# Side-chain swaps in a minibinder against a RelE/ParE family toxin

The target was a RelE/ParE family toxin from a type II toxin-antitoxin system of a Saprospiraceae bacterium. Its binding site comprised an N-terminal strand and the neighboring helical surface.

Target sequence: MEIRFAKTATFDLNNILEYHSNEWGEKAAVKFQSKLEHLMNLISSNSYLGVLENSWNRIYGILLIKNVRVYYRIRDEKLIIPALKTESLTKIPYTKASIKIKI

Starting minibinder, 71 residues: MSMLDALHELVARRLGLDPDPNYITFPKSSKETLEEIIKEAEELVKETGNKVEARIIRFFIRFYESLLRNQ

This is the structural model for those sequences.
Amino acid sequence: MEIRFAKTATFDLNNILEYHSNEWGEKAAVKFQSKLEHLMNLISSNSYLGVLENSWNRIYGILLIKNVRVYYRIRDEKLIIPALKTESLTKIPYTKASIKIKI
Amino acid sequence: MSMLDALHELVARRLGLDPDPNYITFPKSSKETLEEIIKEAEELVKETGNKVEARIIRFFIRFYESLLRNQ
Repeated sequence: MEIRFAKTATFDLNNILEYHSNEWGEKAAVKFQSKLEHLMNLISSNSYLGVLENSWNRIYGILLIKNVRVYYRIRDEKLIIPALKTESLTKIPYTKASIKIKI
Repeated sequence: MSMLDALHELVARRLGLDPDPNYITFPKSSKETLEEIIKEAEELVKETGNKVEARIIRFFIRFYESLLRNQ
């Protein structure tokens, strides 16, 4: 199946790779890229591995790693990736602040 | 113009398509076409001074290579 990667998704990828490189080093960023390549190959071979997240827009979601979800849709035998989304950002900062206050 | 825009225009030009401004495409193309895209994309990696752009372009190169292997 042909894959189309939206330019908006390249900005998401850039931001995620930069975050991983800054937090855990270049090796972690390379590992993330390898996982994304593997996932893209899997969904191109079996397009219905994801969970239907939005039936109106026919958007599927699939977890790539903890806190990172890949979104895609299937149209005209093409797999279109419009976004990668980082989850739980709001909760993570609140939880860390709560831990500090208790100490 | 970013190297990602250059990659998008490269791919569209090699496929004989008007570029879709919103997508970088991984088409089912001939082996020869995919090899030319990879060769030119590798030159874009050498031209960029931006490590993040180089990383993204290398990701796309790897994906084009996987398309070759799956044909």

In the starting design, binder Asn22, Ile24 and Phe26 formed backbone hydrogen bonds with target Lys7, Phe5 and Ile3. The binder's first helix also met target Lys7, while its third lay against the target's helices. All structures and binding effects were model predictions, and experiments might show otherwise. Each mutant was compared with its parent, the best design up to that point.

## R55M

Binder Arg55, in the third helix, rested against target Leu17. Its replacement by methionine was predicted to be strongly beneficial, and the mutant became the parent. Met55 contacted target Ala29 and Val30, and its backbone hydrogen-bonded to target Gln33. Binder Leu4 and His8 also gained contacts with target Thr10. An uncharged, flexible chain probably suited the small nonpolar patch better than arginine did.

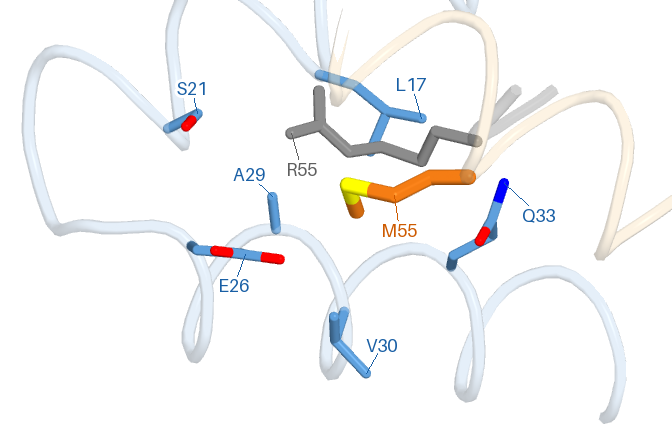
R55M, with the old side chain in gray, the new in orange, and target residues including Leu17, Ala29, Val30 and Gln33 in blue. Each close-up shows one of several predicted models, with close polar atoms joined by dashes; the discussion ignores those that don't recur across predictions.

## V52S

One helical turn earlier, binder Val52 touched target Asn14, Leu17 and Glu18. The serine mutant ranked far worse. Ser52 hydrogen-bonded to Asn14 and still met Glu18, but lost Leu17. In this parent, the polar contact apparently did not compensate for the missing nonpolar one.

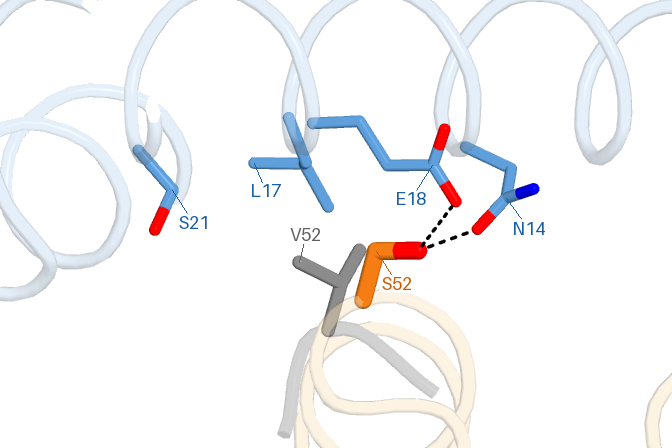
V52S beside target Asn14, Leu17 and Glu18.

## V52Q

The same valine was next exchanged for glutamine, a swap computed to be highly unfavorable. Gln52 retained target Leu17 and Glu18 but not Asn14, and the binder's first helix lost some packing. Taken with the serine mutant, this suggested that position 52 needed to engage both Asn14 and Leu17.

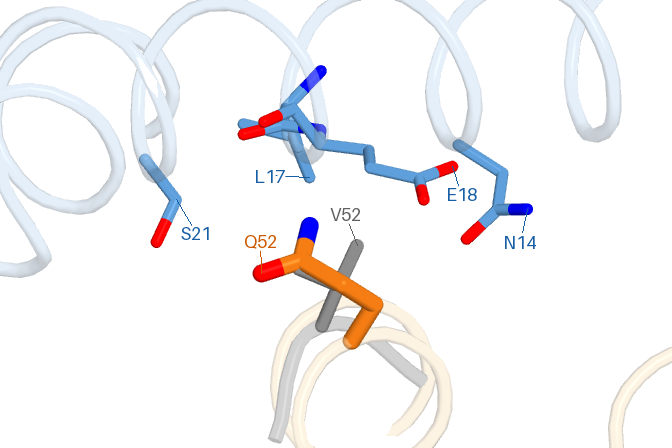
V52Q with target Asn14, Leu17, Glu18 and Ser21.

## V52S and I56V

Serine at position 52 was then combined with valine in place of binder Ile56, which lay against target Leu13, Asn14 and Leu17. The double mutant outperformed the parent in silico, and both swaps were carried forward.

Val56 kept Leu13 and Asn14, whereas Leu17 now met Ser52, which also hydrogen-bonded to Asn14. The backbone of binder Glu53 formed a further bond to that asparagine. Because V52S alone had ranked far worse, I56V made the difference in this pairing, perhaps by letting the helix settle closer. Its effect without the serine was not tested.

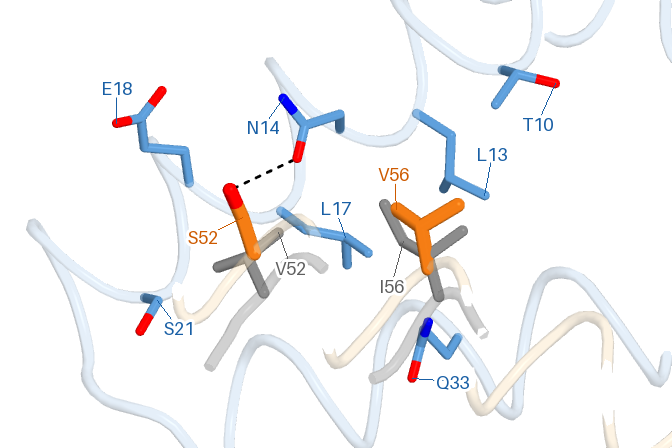
I56V and V52S facing target Leu13, Asn14, Leu17 and Glu18.

## F26L and E53Q

Binder Phe26, a loop residue touching target Ile3, became leucine, while binder Glu53, bonded through its backbone to target Asn14, became glutamine. The pair was predicted to be strongly deleterious. Both positions kept their contacts, although binder His8 lost its hydrogen bond to target Thr10 and packing shifted elsewhere. This mutant could not separate the two effects.

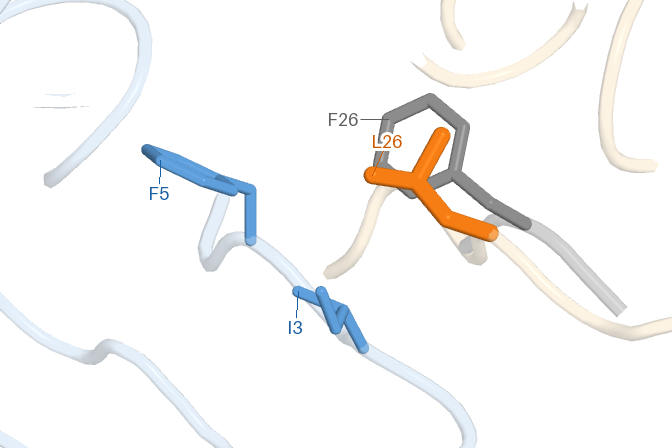
F26L, from the pair with E53Q, near target Ile3 and Phe5.

## F26L

The leucine swap beside target Ile3 was also made alone, and it ranked far worse than the parent. Leu26 preserved the backbone bond and the contact with Ile3, but binder Ile24 lost its packing against target Phe5, as did binder Phe60 against target Thr10. The aromatic ring may have helped to position these other interface residues.

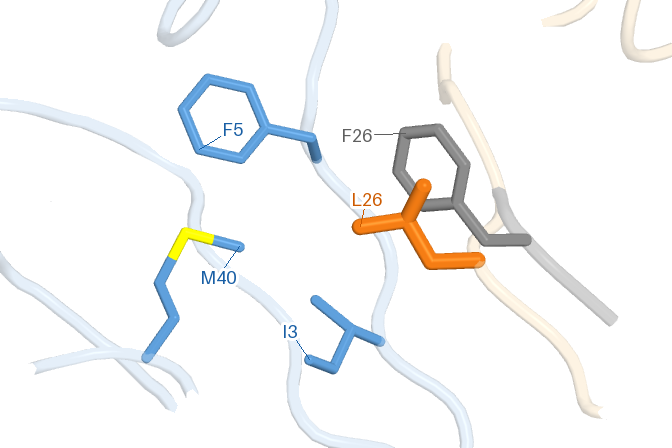
F26L with target Ile3, Phe5 and Met40.

## E53S

Binder Glu53, whose only target contact was its backbone bond to Asn14, was shortened to serine. The swap was predicted to be severely damaging. The bond persisted, and only the contact between binder Asp5 and target Phe11 disappeared, which hardly explained so large an effect. Serine's lower helix propensity may have contributed.

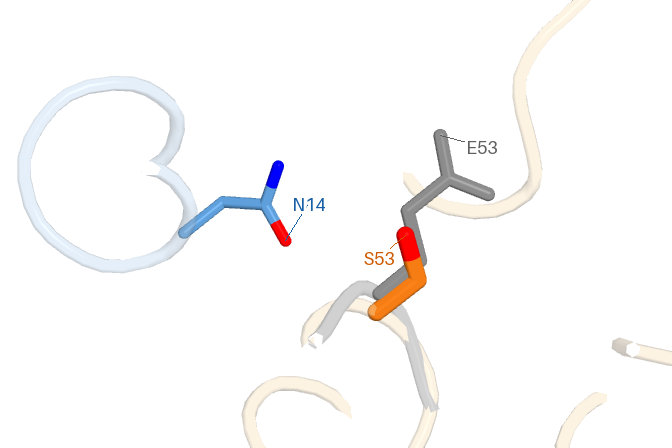
E53S next to target Asn14.

## L4I and F60W

Isoleucine replaced binder Leu4, which touched target Thr10, Phe11 and Asn14 from the first helix, and tryptophan replaced binder Phe60, which met target Phe5 and Thr10 from the third. The mutant greatly underperformed in silico. Ile4 kept the same partners, while Trp60 exchanged Thr10 for target Met40. Either the bulkier ring or a β-branched residue in the first helix could have been responsible.

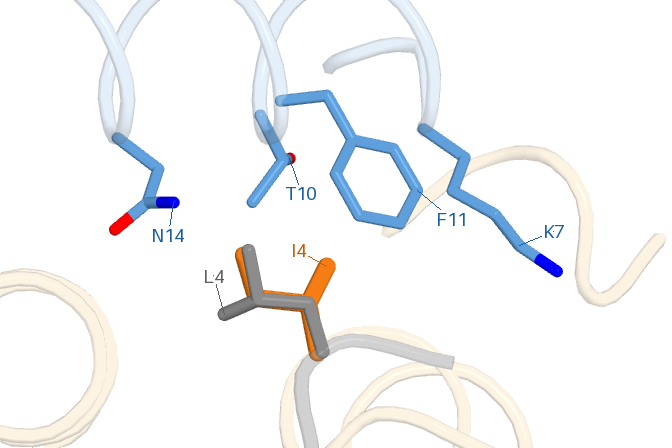
L4I against target Thr10, Phe11 and Asn14.

## S52A and F63D

Binder Ser52, hydrogen-bonded to target Asn14, became alanine, and binder Phe63, which lay on target Glu37 and Met40, became aspartate. The combination was computed to be highly unfavorable. No reliable placement of the binder emerged, so new contacts could not be assigned. Loss of the hydroxyl and a negative charge near Glu37 were both plausible causes.

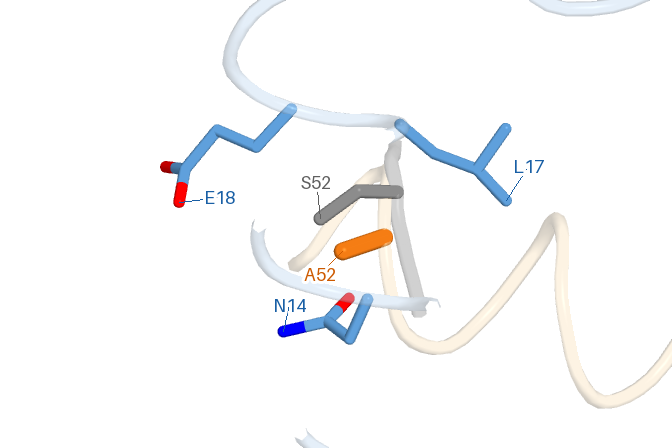
S52A, with the mutant superimposed on the parent's pose, near target Asn14, Leu17 and Glu18.

## Y23F and F60G

Tyr23, on the binder's strand, contacted target Arg4 and Ile103. It was changed to phenylalanine, while glycine replaced binder Phe60 over target Phe5 and Thr10. This mutant ranked far worse. Phe23 met target Arg4, Phe5, Ala6 and Ile80, but Gly60 made no lasting target contact. Glycine probably left a cavity and loosened the helix, although a cost from Y23F could not be excluded.

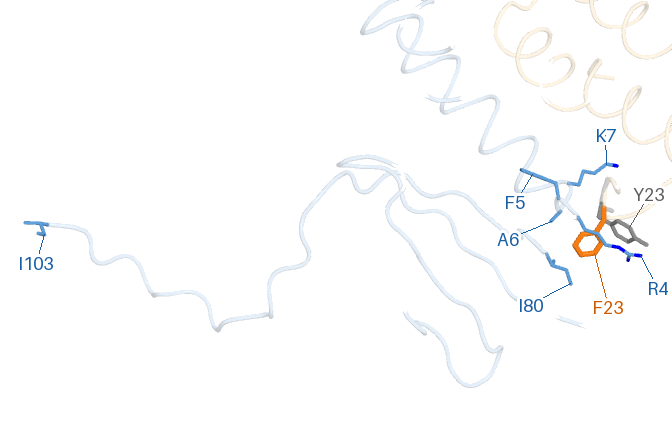
Y23F among target Arg4, Phe5, Ala6, Ile80 and Ile103.

## F26R

Arginine was substituted for binder Phe26, the partner of target Ile3, and was predicted to be strongly deleterious. Arg26 kept the Ile3 contacts, yet binder Ile24 and Phe60 lost the same packing as with leucine. That two such different side chains shared these losses pointed to a structural role for the ring.

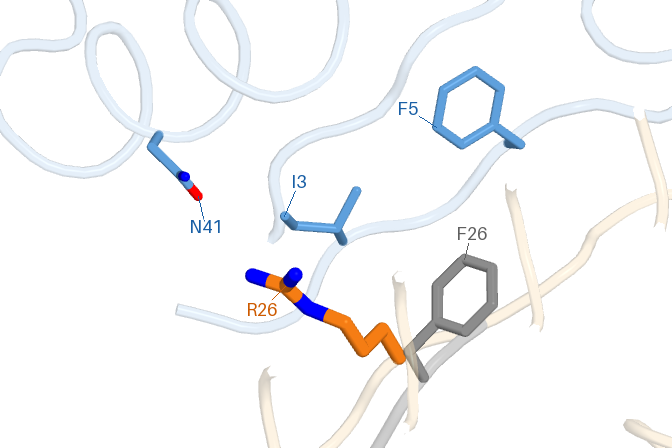
F26R with target Ile3, Phe5 and Asn41.

## Y23H

Binder Tyr23, in contact with target Arg4 and Ile103, was swapped for histidine. The mutant underperformed in silico. His23 touched target Arg4, Phe5 and Ala6 but, like phenylalanine, missed Ile103. Tyrosine's longer reach may therefore have mattered more than extra contact along the target strand.

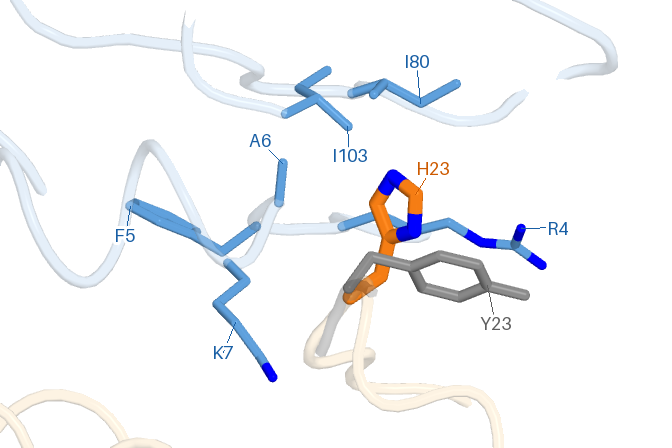
Y23H near target Arg4, Phe5, Ala6 and Ile103.

## S2E and M55Y

Binder Ser2, which only grazed target Phe11, became glutamate, and binder Met55, seated on target Ala29, Val30 and Gln33, became tyrosine. The pair was computed to be unfavorable. Binder Glu2 found no steady partner. Tyr55 kept Ala29 and the backbone bond to Gln33 and reached target Glu26, but left Val30. Binder Asn22 also lost its backbone bond to target Lys7. The rigid ring possibly fitted less well than methionine, but neither swap was isolated.

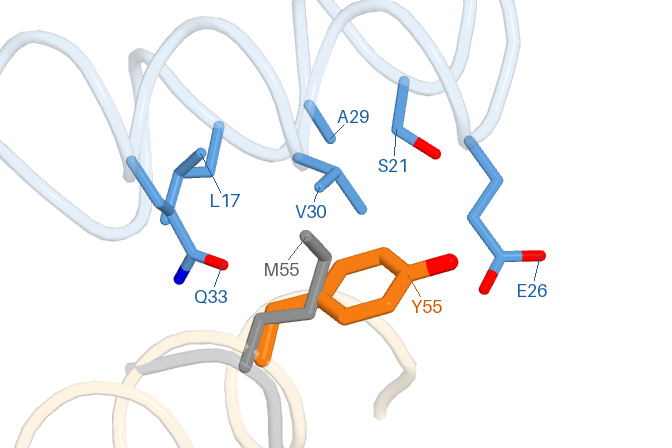
M55Y beside target Glu26, Ala29, Val30 and Gln33.

## F26L and F60R

Leucine replaced binder Phe26 at target Ile3, and arginine replaced binder Phe60 at target Phe5 and Thr10. Together they were predicted to be severely damaging, and the modelled complex was too uncertain to interpret. F26L had already been costly alone, and a charge against Phe5 may have added to the penalty.

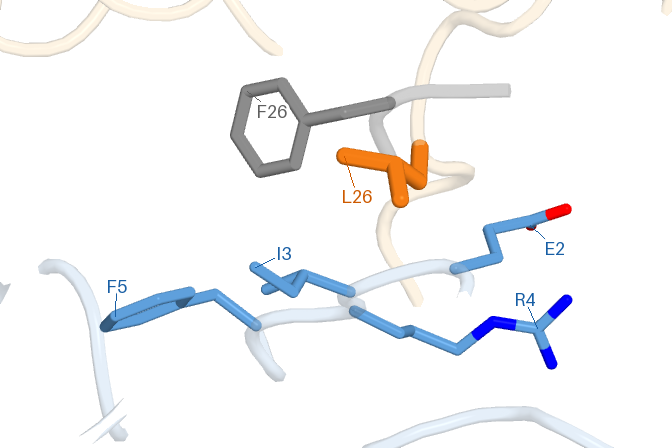
F26L, with the double mutant overlaid on the parent's pose, alongside target Glu2, Ile3, Arg4 and Phe5.

## L4W

Binder Leu4, lying against target Thr10, Phe11 and Asn14, was enlarged to tryptophan. The mutant ranked worse. Trp4 contacted target Ala6, Lys7 and Thr10, while Lys7 lost both its salt bridge with binder Asp5 and its packing with binder His8. The indole seemed to have displaced the lysine's existing partners.

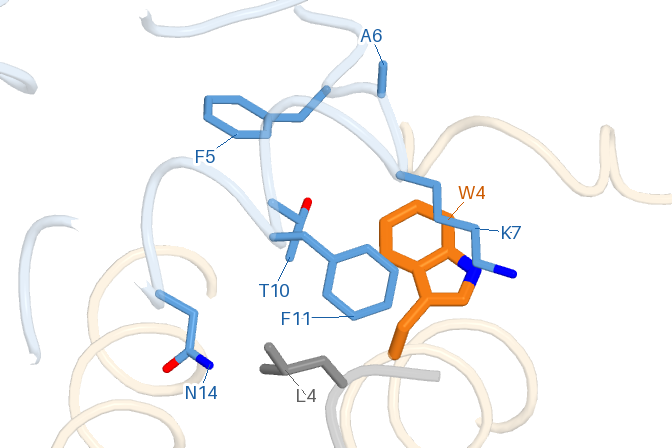
L4W with target Ala6, Lys7, Thr10, Phe11 and Asn14.

## F63L

Binder Phe63, which covered target Glu37 and Met40 from the third helix, was changed to leucine. The swap was predicted to be neutral and was not carried forward. Leu63 retained only Met40, which binder Phe59 now also touched. A nonpolar side chain thus appeared sufficient here, even without a ring.

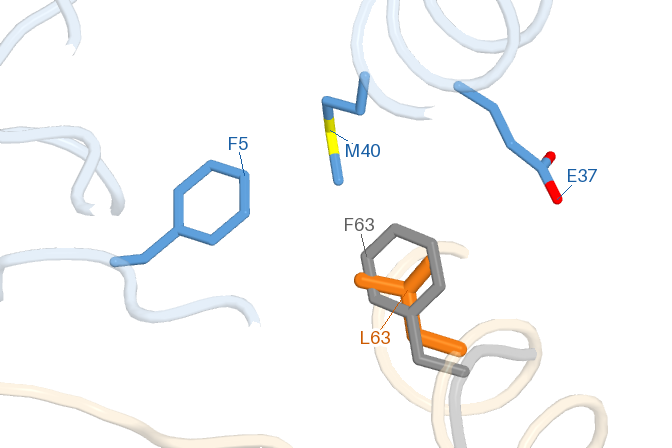
F63L near target Phe5, Glu37 and Met40.

## V56L

Leucine was introduced at binder Val56, which contacted target Leu13 and Asn14. This was computed to be highly unfavorable. Leu56 additionally reached target Thr10 and Leu17, but binder Met55 lost target Val30. Despite its wider contact, the larger side chain may have wedged the helices apart, consistent with the preference for valine over isoleucine alongside Ser52.

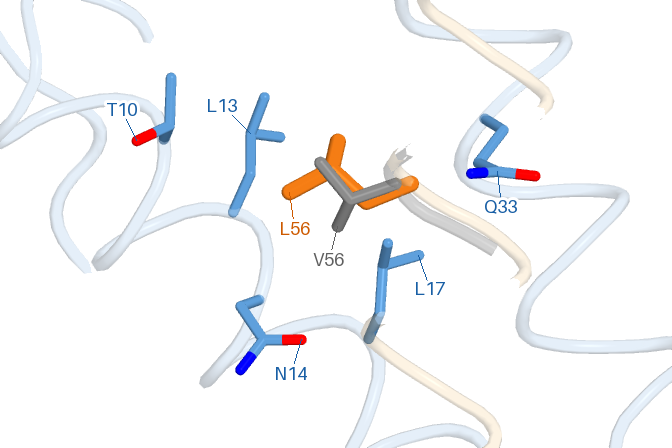
V56L facing target Thr10, Leu13, Asn14 and Leu17.

## Y23M and F63D

Methionine replaced binder Tyr23 at target Arg4 and Ile103, and aspartate replaced binder Phe63 at target Glu37 and Met40. The mutant ranked far worse. Met23 merely brushed target Ile103, and Asp63 scarcely reached target Ile3. Lost packing at both sites was the likely cause, though their shares could not be separated.

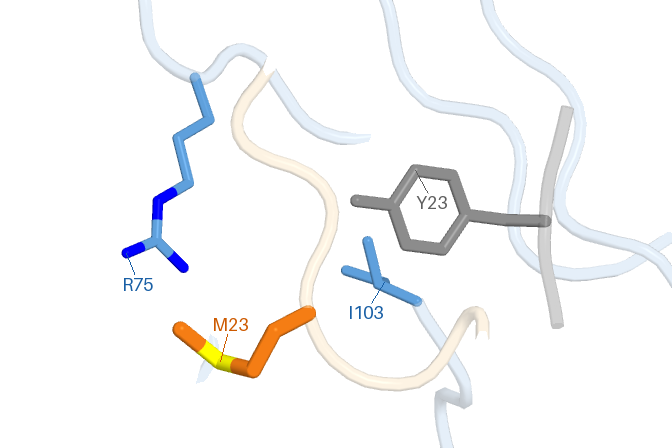
Y23M, with the parent binder superimposed on the new pose, near target Arg75 and Ile103.

## S52K

Binder Ser52, which hydrogen-bonded to target Asn14 and touched target Leu17 and Glu18, was exchanged for lysine. The swap was predicted to be deleterious. Lys52 kept Leu17 and Glu18 and formed a hydrogen bond to target Ser21, but gave up Asn14. As with glutamine, a long side chain apparently overshot this nearby partner.

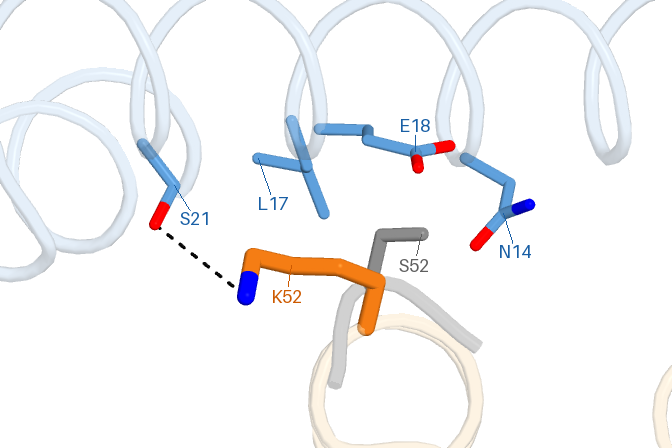
S52K with target Asn14, Leu17, Glu18 and Ser21.

## The design carrying V52S, R55M and I56V

The best design overall combined V52S, R55M and I56V. It ranked far better than the starting design, and its interface was predicted with confidence.

Final sequence: MSMLDALHELVARRLGLDPDPNYITFPKSSKETLEEIIKEAEELVKETGNKSEAMVIRFFIRFYESLLRNQ

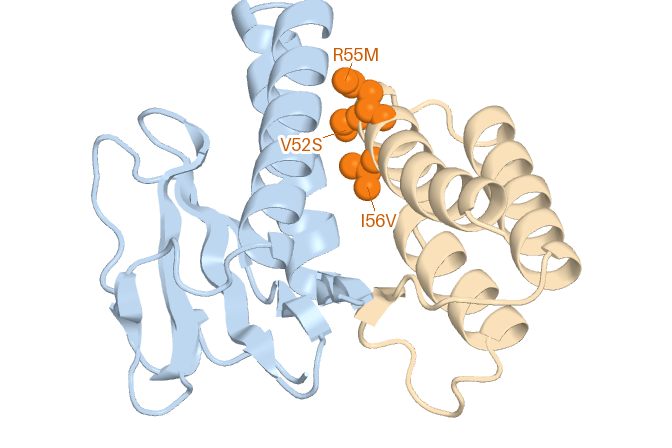
The whole final complex, with the target in pale blue, the binder in pale orange, and the side chains changed by V52S, R55M and I56V as orange spheres.

Along the target strand, the predictions favored backbone pairing through binder Asn22, Ile24 and Phe26, with tyrosine at position 23 reaching target Ile103 and phenylalanine kept at 26. In the first helix they favored leucine over tryptophan at position 4, leaving binder Asp5 and His8 free to engage target Lys7.

In the third helix, the predictions favored small residues at binder positions 52 and 56 together, serine and valine, around target Asn14 and Leu17, with glutamate retained at 53 and flexible, nonpolar methionine at 55 against target Ala29 and Val30. Binder Phe59, Phe60 and Phe63 covered the hydrophobic surface of target Phe5, Leu13, Leu36 and Met40, bordered by a salt bridge from binder Arg62 to target Glu37. Leucine was predicted to be tolerated at 63.

The predictions argued against long side chains at binder position 52, added bulk at 56, and leucine or arginine at 26. They also disfavored glycine, tryptophan or arginine at 60 and aspartate at 63, although that evidence came only from double mutants.